# Side-chain substitutions in a minibinder against a halobacterial peroxiredoxin

A surface that mixes methionine, leucine and phenylalanine with scattered polar groups poses a dual problem: a binder must cover the nonpolar side chains without leaving buried polar atoms short of partners. The target here, a peroxiredoxin family protein from Halobacteria, presented such a surface to a 75-residue minibinder. All structures and binding effects described below were computed, and none was measured.

Target sequence: MDKIGIIVSNENPKSLAMAMNLGHTALASNIEVITYFTFDGLTHLMEGEKDLSAIEPLLDAGMPNPYDLLDQFVADGSDLVSTVACTTTLDMLEWEQEAMDDSVTTKFAGAATFLNEVDDADQVFTF

Starting binder sequence: SEWAEQVKQFLQFSLPLLQQIVAQGAVEKLNVGNLKIFIRWLRQEVKEEGLMDEEMAREFEKLEDFLDYAERLLQ

Modelled complex:
């Protein structure tokens, strides 16, 4: 297995936790991971404080904050990892690209570019 | 539900991937402790929401058993 795609389409930190645990596991196998943040999922890439209330039991059990996992994913991933902010969603919401945290956003692209990049992926997951 | 389908996808993919990592001799690249915490939490969440079915229960058990095995390899 050489490449996977992950789509994150909602704002729930549970979805990010699933995406990041999957993505880190794939990266440990040297699998290329393209993570596409679209619709409400785009909020995970925004600057600012995140609402973690939905995953407080996970954090209390000692699991790292999923947003810290996202930071590590991008920092450790090198050329195997891309975190893509959906430009169609940005345009629809009238948000500037500068609203995205550039430490965790590696690329800006629309759905057509993403579909072309994962055309040869072994699997695409949606969270 | 959509959440239940997302959990099934995660479970069905994760075990073969973890098996591949161990087969490649790369188990030290895994944070097995973090994965065990996450999987136990996820199992409890699915159960509390009333979404656990027989397929999910089997997949959780297989995954947790494999993570226990991977943890022993690191010790």
């Amino acid at each position: 297995m050489d490449k996977i795609g992950i789509i994150v389409s909602n704002e729930n930190p549970k979805s990010l936790a699933m995406a990041m645990n999957l993505g880190h596991t794939a990266l440990a196998s040297n699998i290329e991971v393209i993570t596409y943040f679209t619709f409400d999922g785009l909020t995970h890439l925004m600057e600012g404080e995140k609402d973690l209330s939905a995953i407080e039991p996970l954090l209390d059990a000692g699991m790292p904050n999923p947003y810290d996992l996202l930071d590590q994913f991008v920092a450790d991933g090198s050329d195997l990892v891309s975190t893509v902010a959906c430009t169609t969603t940005l345009d629809m919401l009238e948000w500037e690209q500068e609203a995205m945290d550039d430490s965790v956003t590696t690329k800006f692209a629309g759905a057509a570019t993403f579909l072309n990049e994962v055309d040869d992926a072994d699997q695409v997951f949606t969270f | 539900s959509e959440w239940a389908e997302q959990v099934k996808q995660f479970l069905q993919f994760s075990l073969p991937l973890l098996q591949q990592i161990v087969a490649q001799g790369a188990v030290e690249k895994l944070n097995v402790g973090n994965l065990k915490i996450f999987i136990r939490w996820l199992r409890q969440e699915v159960k509390e929401e009333g979404l656990m079915d027989e397929e999910m229960a089997r997949e959780f058990e297989k995954l947790e058993d494999f993570l226990d095995y991977a943890e022993r390899l690191l010790q």

Two binder helices formed most of the starting interface. On helix 1, W3, F10, F13, L17 and I21 lay along the target helix spanning K14 to S29, with F10 and F13 also reaching the strand bearing target F125 and F127. On helix 2, N34, I37, F38 and W41 covered the target region from I55 to P64, and E45 paired with target K14. Each candidate was made from, and compared with, the best design so far, termed the reference.

## E2I/L17I

The E2I/L17I candidate was expected to be a stronger binder and became the reference. In helix 1, I17 kept the leucine's contacts with target T25 and I31 but left target A26, which binder F13 picked up. Position 2 had no persistent target contact in either form. The β-branched isoleucine may have suited the packing at position 17, although neither mutation was tested alone.

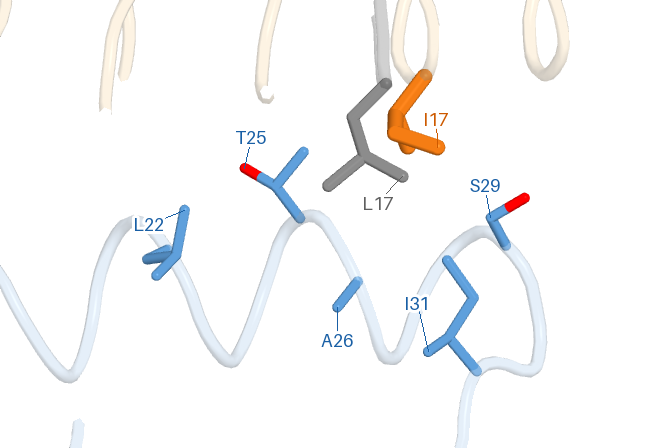
L17I beside target L22, T25, A26, S29 and I31, with the old side chain in gray, the new one in orange and target residues in blue. Dashes in these pictures mark polar contacts in a single prediction; only those that persist from model to model count as bonds in the text.

## E45W

E45W was expected to reduce affinity and was discarded. The glutamate in helix 2 had formed a salt bridge with target K14, whereas the tryptophan candidate could not be placed reliably. The bulky indole may have been hard to accommodate beside the lysine.

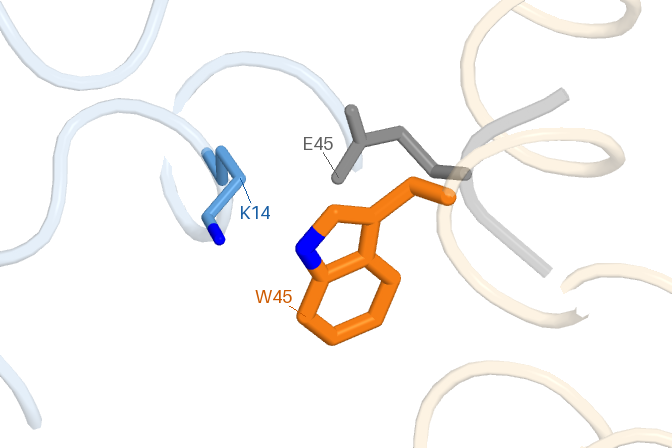
E45W shown with target K14.

## I21Y/L35N

A much weaker binder was expected from I21Y/L35N, so the reference stood. Binder I21 had rested against target A28 and S29, while L35 had grazed target N21 and T25. The candidate's binding geometry was uncertain. A tyrosine ring might have crowded the small target residues, but its effect could not be separated from that of the asparagine.

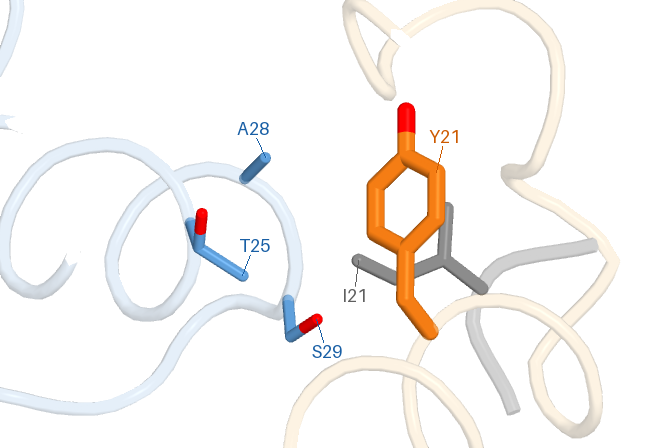
I21Y shown with target T25, A28 and S29.

## L35P

The L35P candidate was expected to be a weaker binder and was dropped. Leucine had made only light contact with target N21 and T25, and no dependable arrangement emerged for proline. Because proline lacks a backbone amide hydrogen, it may have distorted helix 2 next to the binder's contact residues N34 and I37.

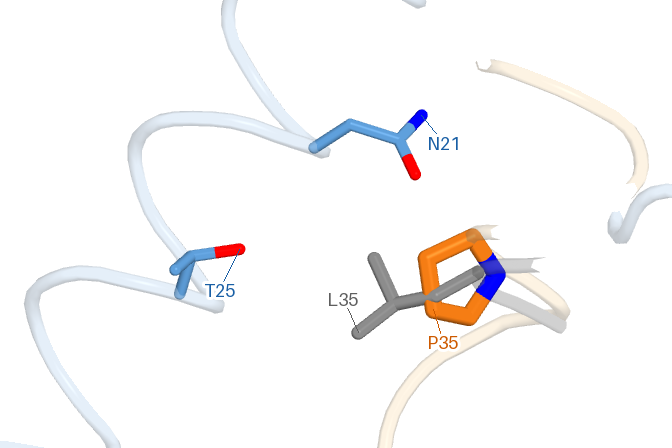
L35P beside target N21 and T25.

## E45Y

E45Y was expected to leave affinity essentially unchanged and was not adopted. The salt bridge to target K14 gave way to a glancing contact between tyrosine and that lysine. This suggested that a negative charge was not indispensable here, and that charge loss alone did not explain the tryptophan result.

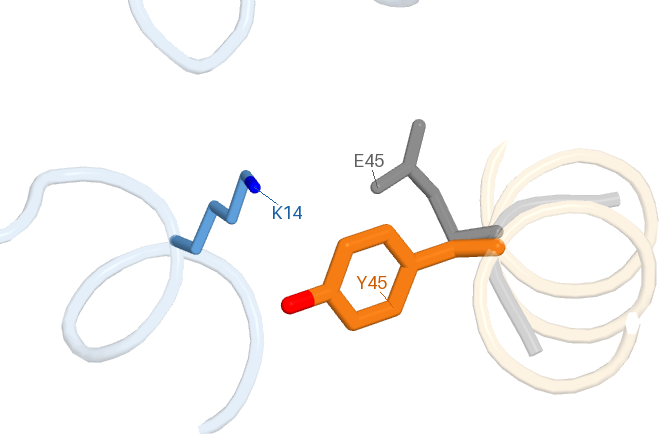
E45Y beside target K14.

## A26K

The binder mutation A26K was expected to enhance affinity and was carried forward. Alanine, in the loop between the helices, had no lasting contact with the target, whereas the longer lysine just reached target N30. A flexible, charged side chain plausibly suited this polar edge, although so light a contact explained little of the gain.

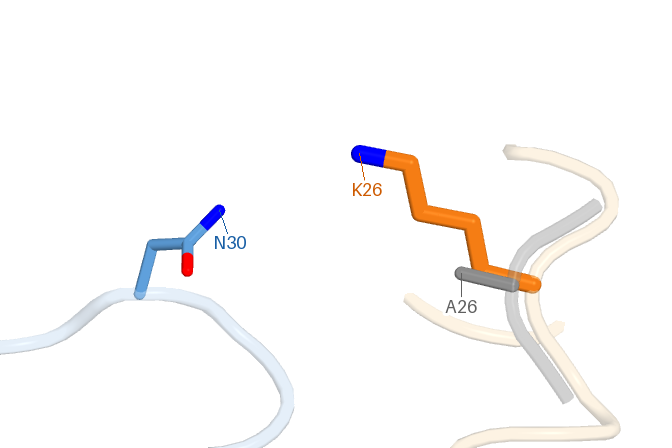
Binder A26K shown with target N30.

## F13R

F13R was expected to reduce affinity sharply and was rejected. From helix 1, the phenylalanine had filled a nonpolar patch formed by target M1, I4, L22, A26 and F125. Of these, arginine retained only F125, while adding a hydrogen bond to target Q123. Binder Q6 also lost its hydrogen bond to the backbone of target T126. New polar interactions, including one between binder Q20 and target S29, apparently could not repay the lost hydrophobic burial.

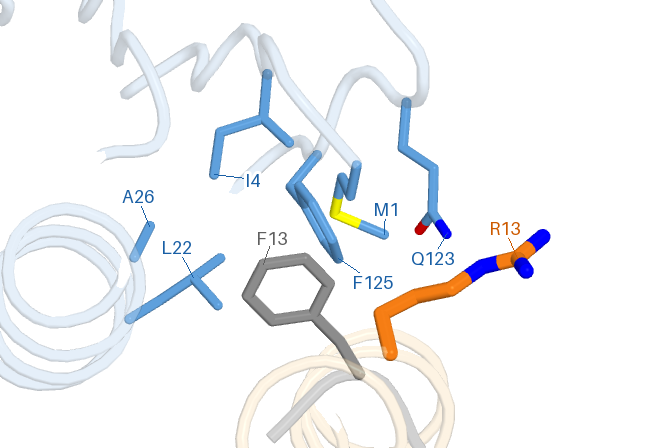
F13R among target M1, I4, L22, A26, Q123 and F125.

## F13K/K26G

The F13K/K26G candidate was expected to be a far weaker binder, and both mutations were dropped. Binder K13 packed only against target F125, G26 gave up the contact with target N30, and binder F10 lost target N21 and L22. The resemblance to F13R suggested that charge was poorly tolerated in the nonpolar patch, though the loop glycine may also have contributed.

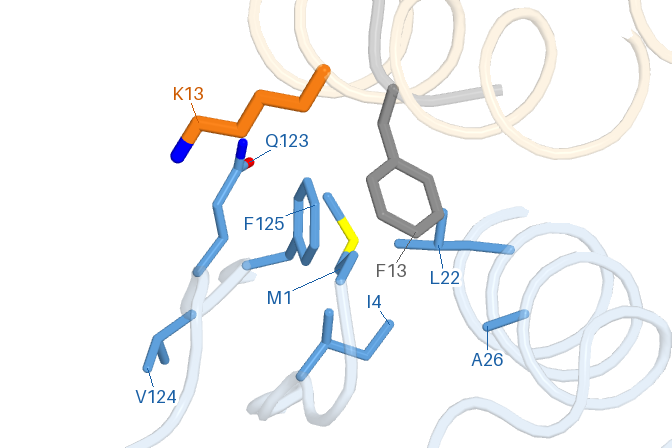
F13K among target M1, I4, L22, A26, Q123, V124 and F125.

## I21S/W41Y

With I21S/W41Y, predicted affinity stayed about level, and the reference was retained. Binder S21 lost the isoleucine's contact with target A28 but stayed against target S29, gaining a backbone hydrogen bond there. In helix 2, Y41 kept the tryptophan's contact with target L58 but not with K14. Binder F13 also shifted away from target M1, I4 and L22, while I17 gained target M1 and A26. Gains and losses may have offset one another.

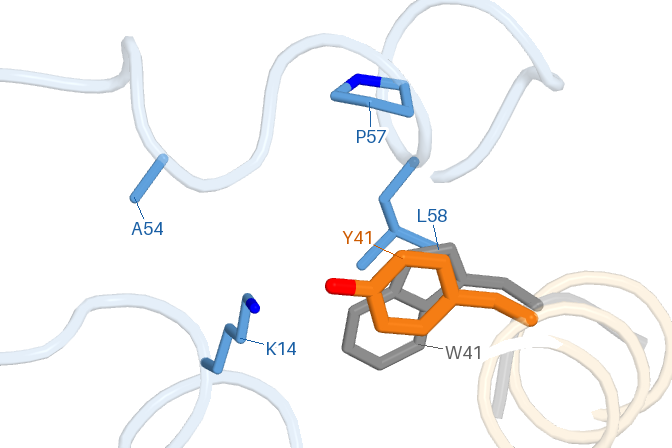
W41Y shown with target K14, A54, P57 and L58.

## W3F/F38L

A large reduction in affinity was expected for W3F/F38L, which was set aside. Binder W3 had contacted target M18, and F38 had bridged target A17, M18, N21, L58 and M63. The candidate yielded no trustworthy placement. Leucine may have been too small to span the two target segments joined by the ring at position 38, but that mutation was not isolated.

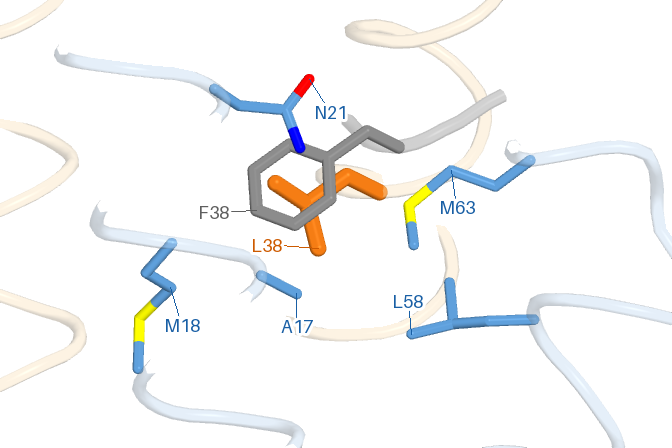
F38L among target A17, M18, N21, L58 and M63.

## K29Q/E45Q

K29Q/E45Q was expected to give a weaker binder and was not kept. In the binder loop, K29 had brushed target A28 and N30, whereas glutamine reached only A28. At position 45, a neutral hydrogen bond replaced the salt bridge to target K14. Since E45Y had removed that charge without evident cost, the lost salt bridge was not a sufficient explanation, and the loop mutation may have mattered.

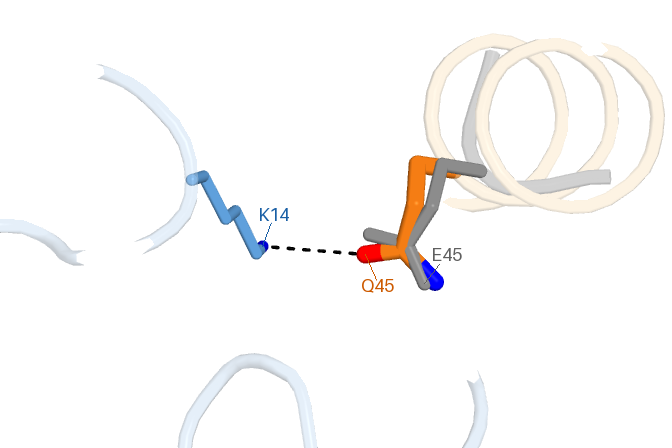
E45Q beside target K14.

## L35F

L35F was expected to reduce affinity, so leucine remained. Phenylalanine packed against target N21, replacing light contacts with both N21 and T25. Closer contact was thus no guarantee of improvement, perhaps because the ring covered a polar amide without offering it a good hydrogen-bond partner.

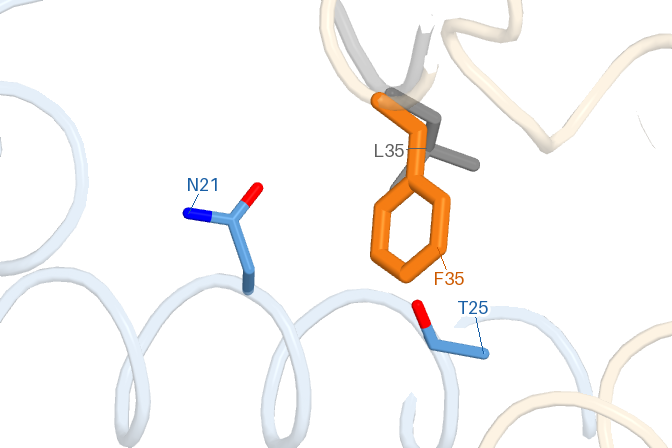
L35F beside target N21 and T25.

## F10L/K26L

The F10L/K26L candidate was expected to be a much weaker binder and was discarded. In helix 1, F10 had lain across target M18, N21 and L22, whereas leucine contacted target F127 instead. In the loop, L26 lacked the lysine's contact with target N30. Either reduced coverage of the target helix or a nonpolar residue at the polar edge could have been responsible.

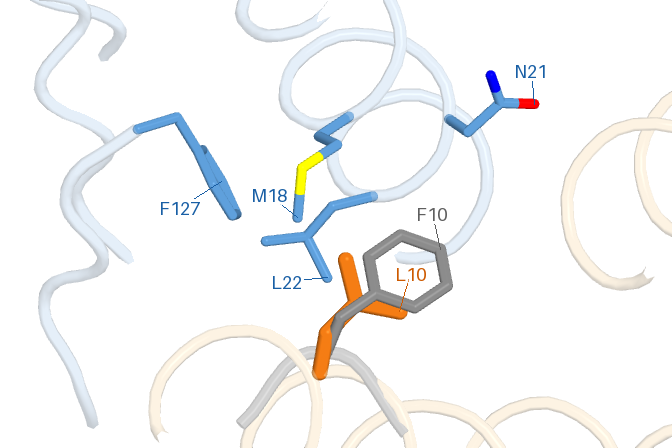
F10L shown with target M18, N21, L22 and F127.

## F13I

Enhanced affinity was expected from F13I, which entered the reference. Isoleucine preserved contacts with target M1, L22 and F125 while relinquishing I4 and A26. Nearby, binder F10 gained target F127, and binder I17 gained target M1 and A26. Unlike arginine and lysine, the smaller isoleucine kept this patch nonpolar, and it may have let helix 1 settle more favorably than phenylalanine had.

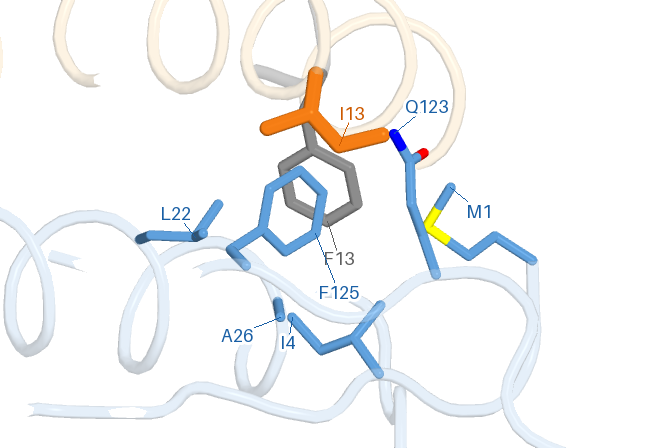
F13I among target M1, I4, L22, A26, Q123 and F125.

## S14T

The S14T candidate was expected to be a stronger binder and replaced the reference. Serine in helix 1 had skimmed target L22, and threonine lightly touched both L22 and T25. Binder L30 also gained contact with target A28. The added methyl group probably filled a little space while preserving the hydroxyl.

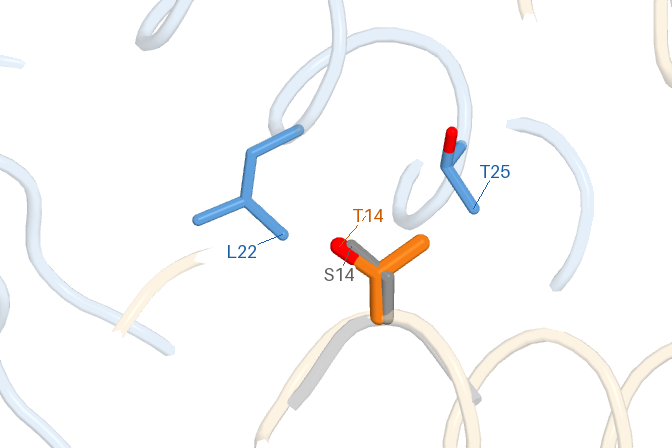
S14T beside target L22 and T25.

## L35N

On its own, L35N was expected to reduce affinity, and the reference was unchanged. Asparagine exchanged the leucine's light contacts with target N21 and T25 for a hydrogen bond to T25, while binder L30 lost target T25 and A28. That bond may have been insufficient to offset the lost loop packing and the cost of desolvating an amide.

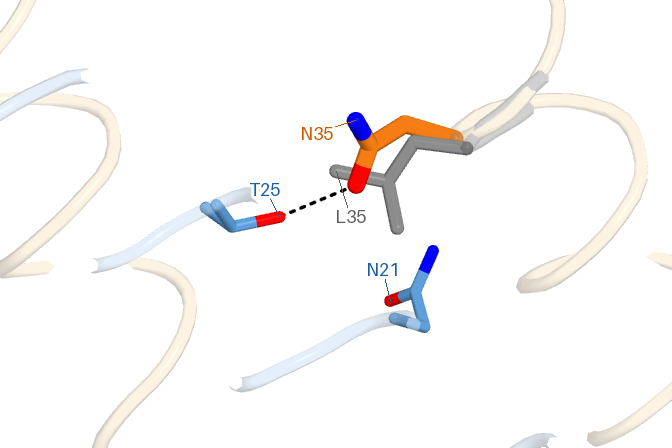
L35N beside target N21 and T25.

## W3F/F10L/L35N

W3F/F10L/L35N was expected to enhance affinity, and all three mutations were adopted. Binder F3 kept target M18 but lost the tryptophan's contact with K14. Binder L10 kept target M18 and F127 while releasing N21 and L22, and N35 now formed hydrogen bonds to both target N21 and T25. In addition, binder Q6 gained target M18, and Q9 bonded to the backbone of target T126.

Each mutation had previously appeared in a candidate with lower predicted affinity. One possible explanation was that removing the ring at position 10 freed target N21 to pair with binder N35, but no candidate isolated that pair.

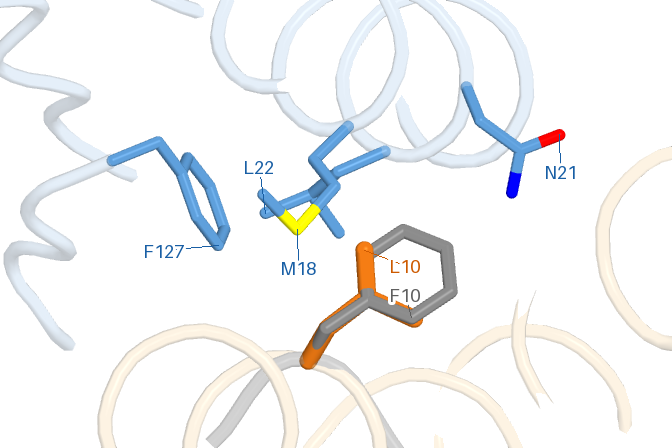
F10L among target M18, N21, L22 and F127.

## E2I/W3F/F10L/F13I/S14T/L17I/A26K/L35N

The best design overall combined these eight mutations. It was expected to be a far stronger binder than the starting design, and its interface was predicted with confidence.

Final binder sequence: SIFAEQVKQLLQITLPILQQIVAQGKVEKLNVGNNKIFIRWLRQEVKEEGLMDEEMAREFEKLEDFLDYAERLLQ

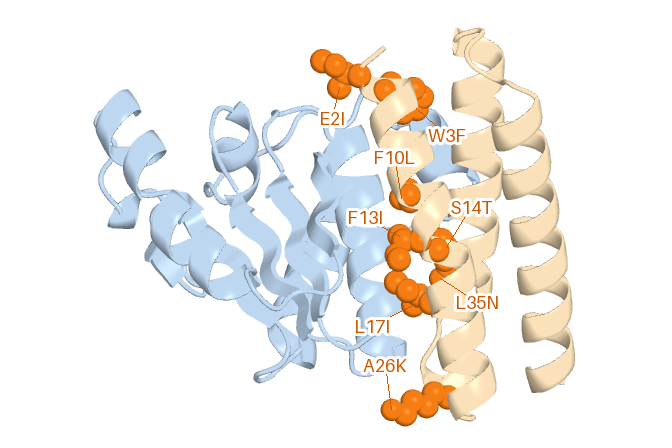
The final complex, with the target in pale blue, the binder in pale orange and side chains that differ from the start as orange spheres.

The predictions favored a row of compact nonpolar side chains on helix 1: L10 against target M18 and F127, I13 against target M1, L22 and F125, and I17 and I21 around target T25. Position 13 gave the clearest evidence, with isoleucine preferred to phenylalanine and both positively charged candidates strongly disfavored. Threonine was preferred to serine at binder position 14, and lysine to alanine at loop position 26. Binder Q9, Q20 and Q24 supplied flanking hydrogen bonds.

On helix 2, the favored design retained aromatic F38 and W41 over target L58, with N34 and I37 against target M63. Binder position 45 accepted glutamate or tyrosine opposite target K14, but tryptophan was disfavored. At position 35, the predictions argued against proline and phenylalanine, and supported asparagine only alongside W3F/F10L, where it bonded to both target N21 and T25. Overall, they favored keeping charge out of the nonpolar patch, avoiding added bulk at position 35, and introducing polar groups where the surrounding packing left their partners within reach.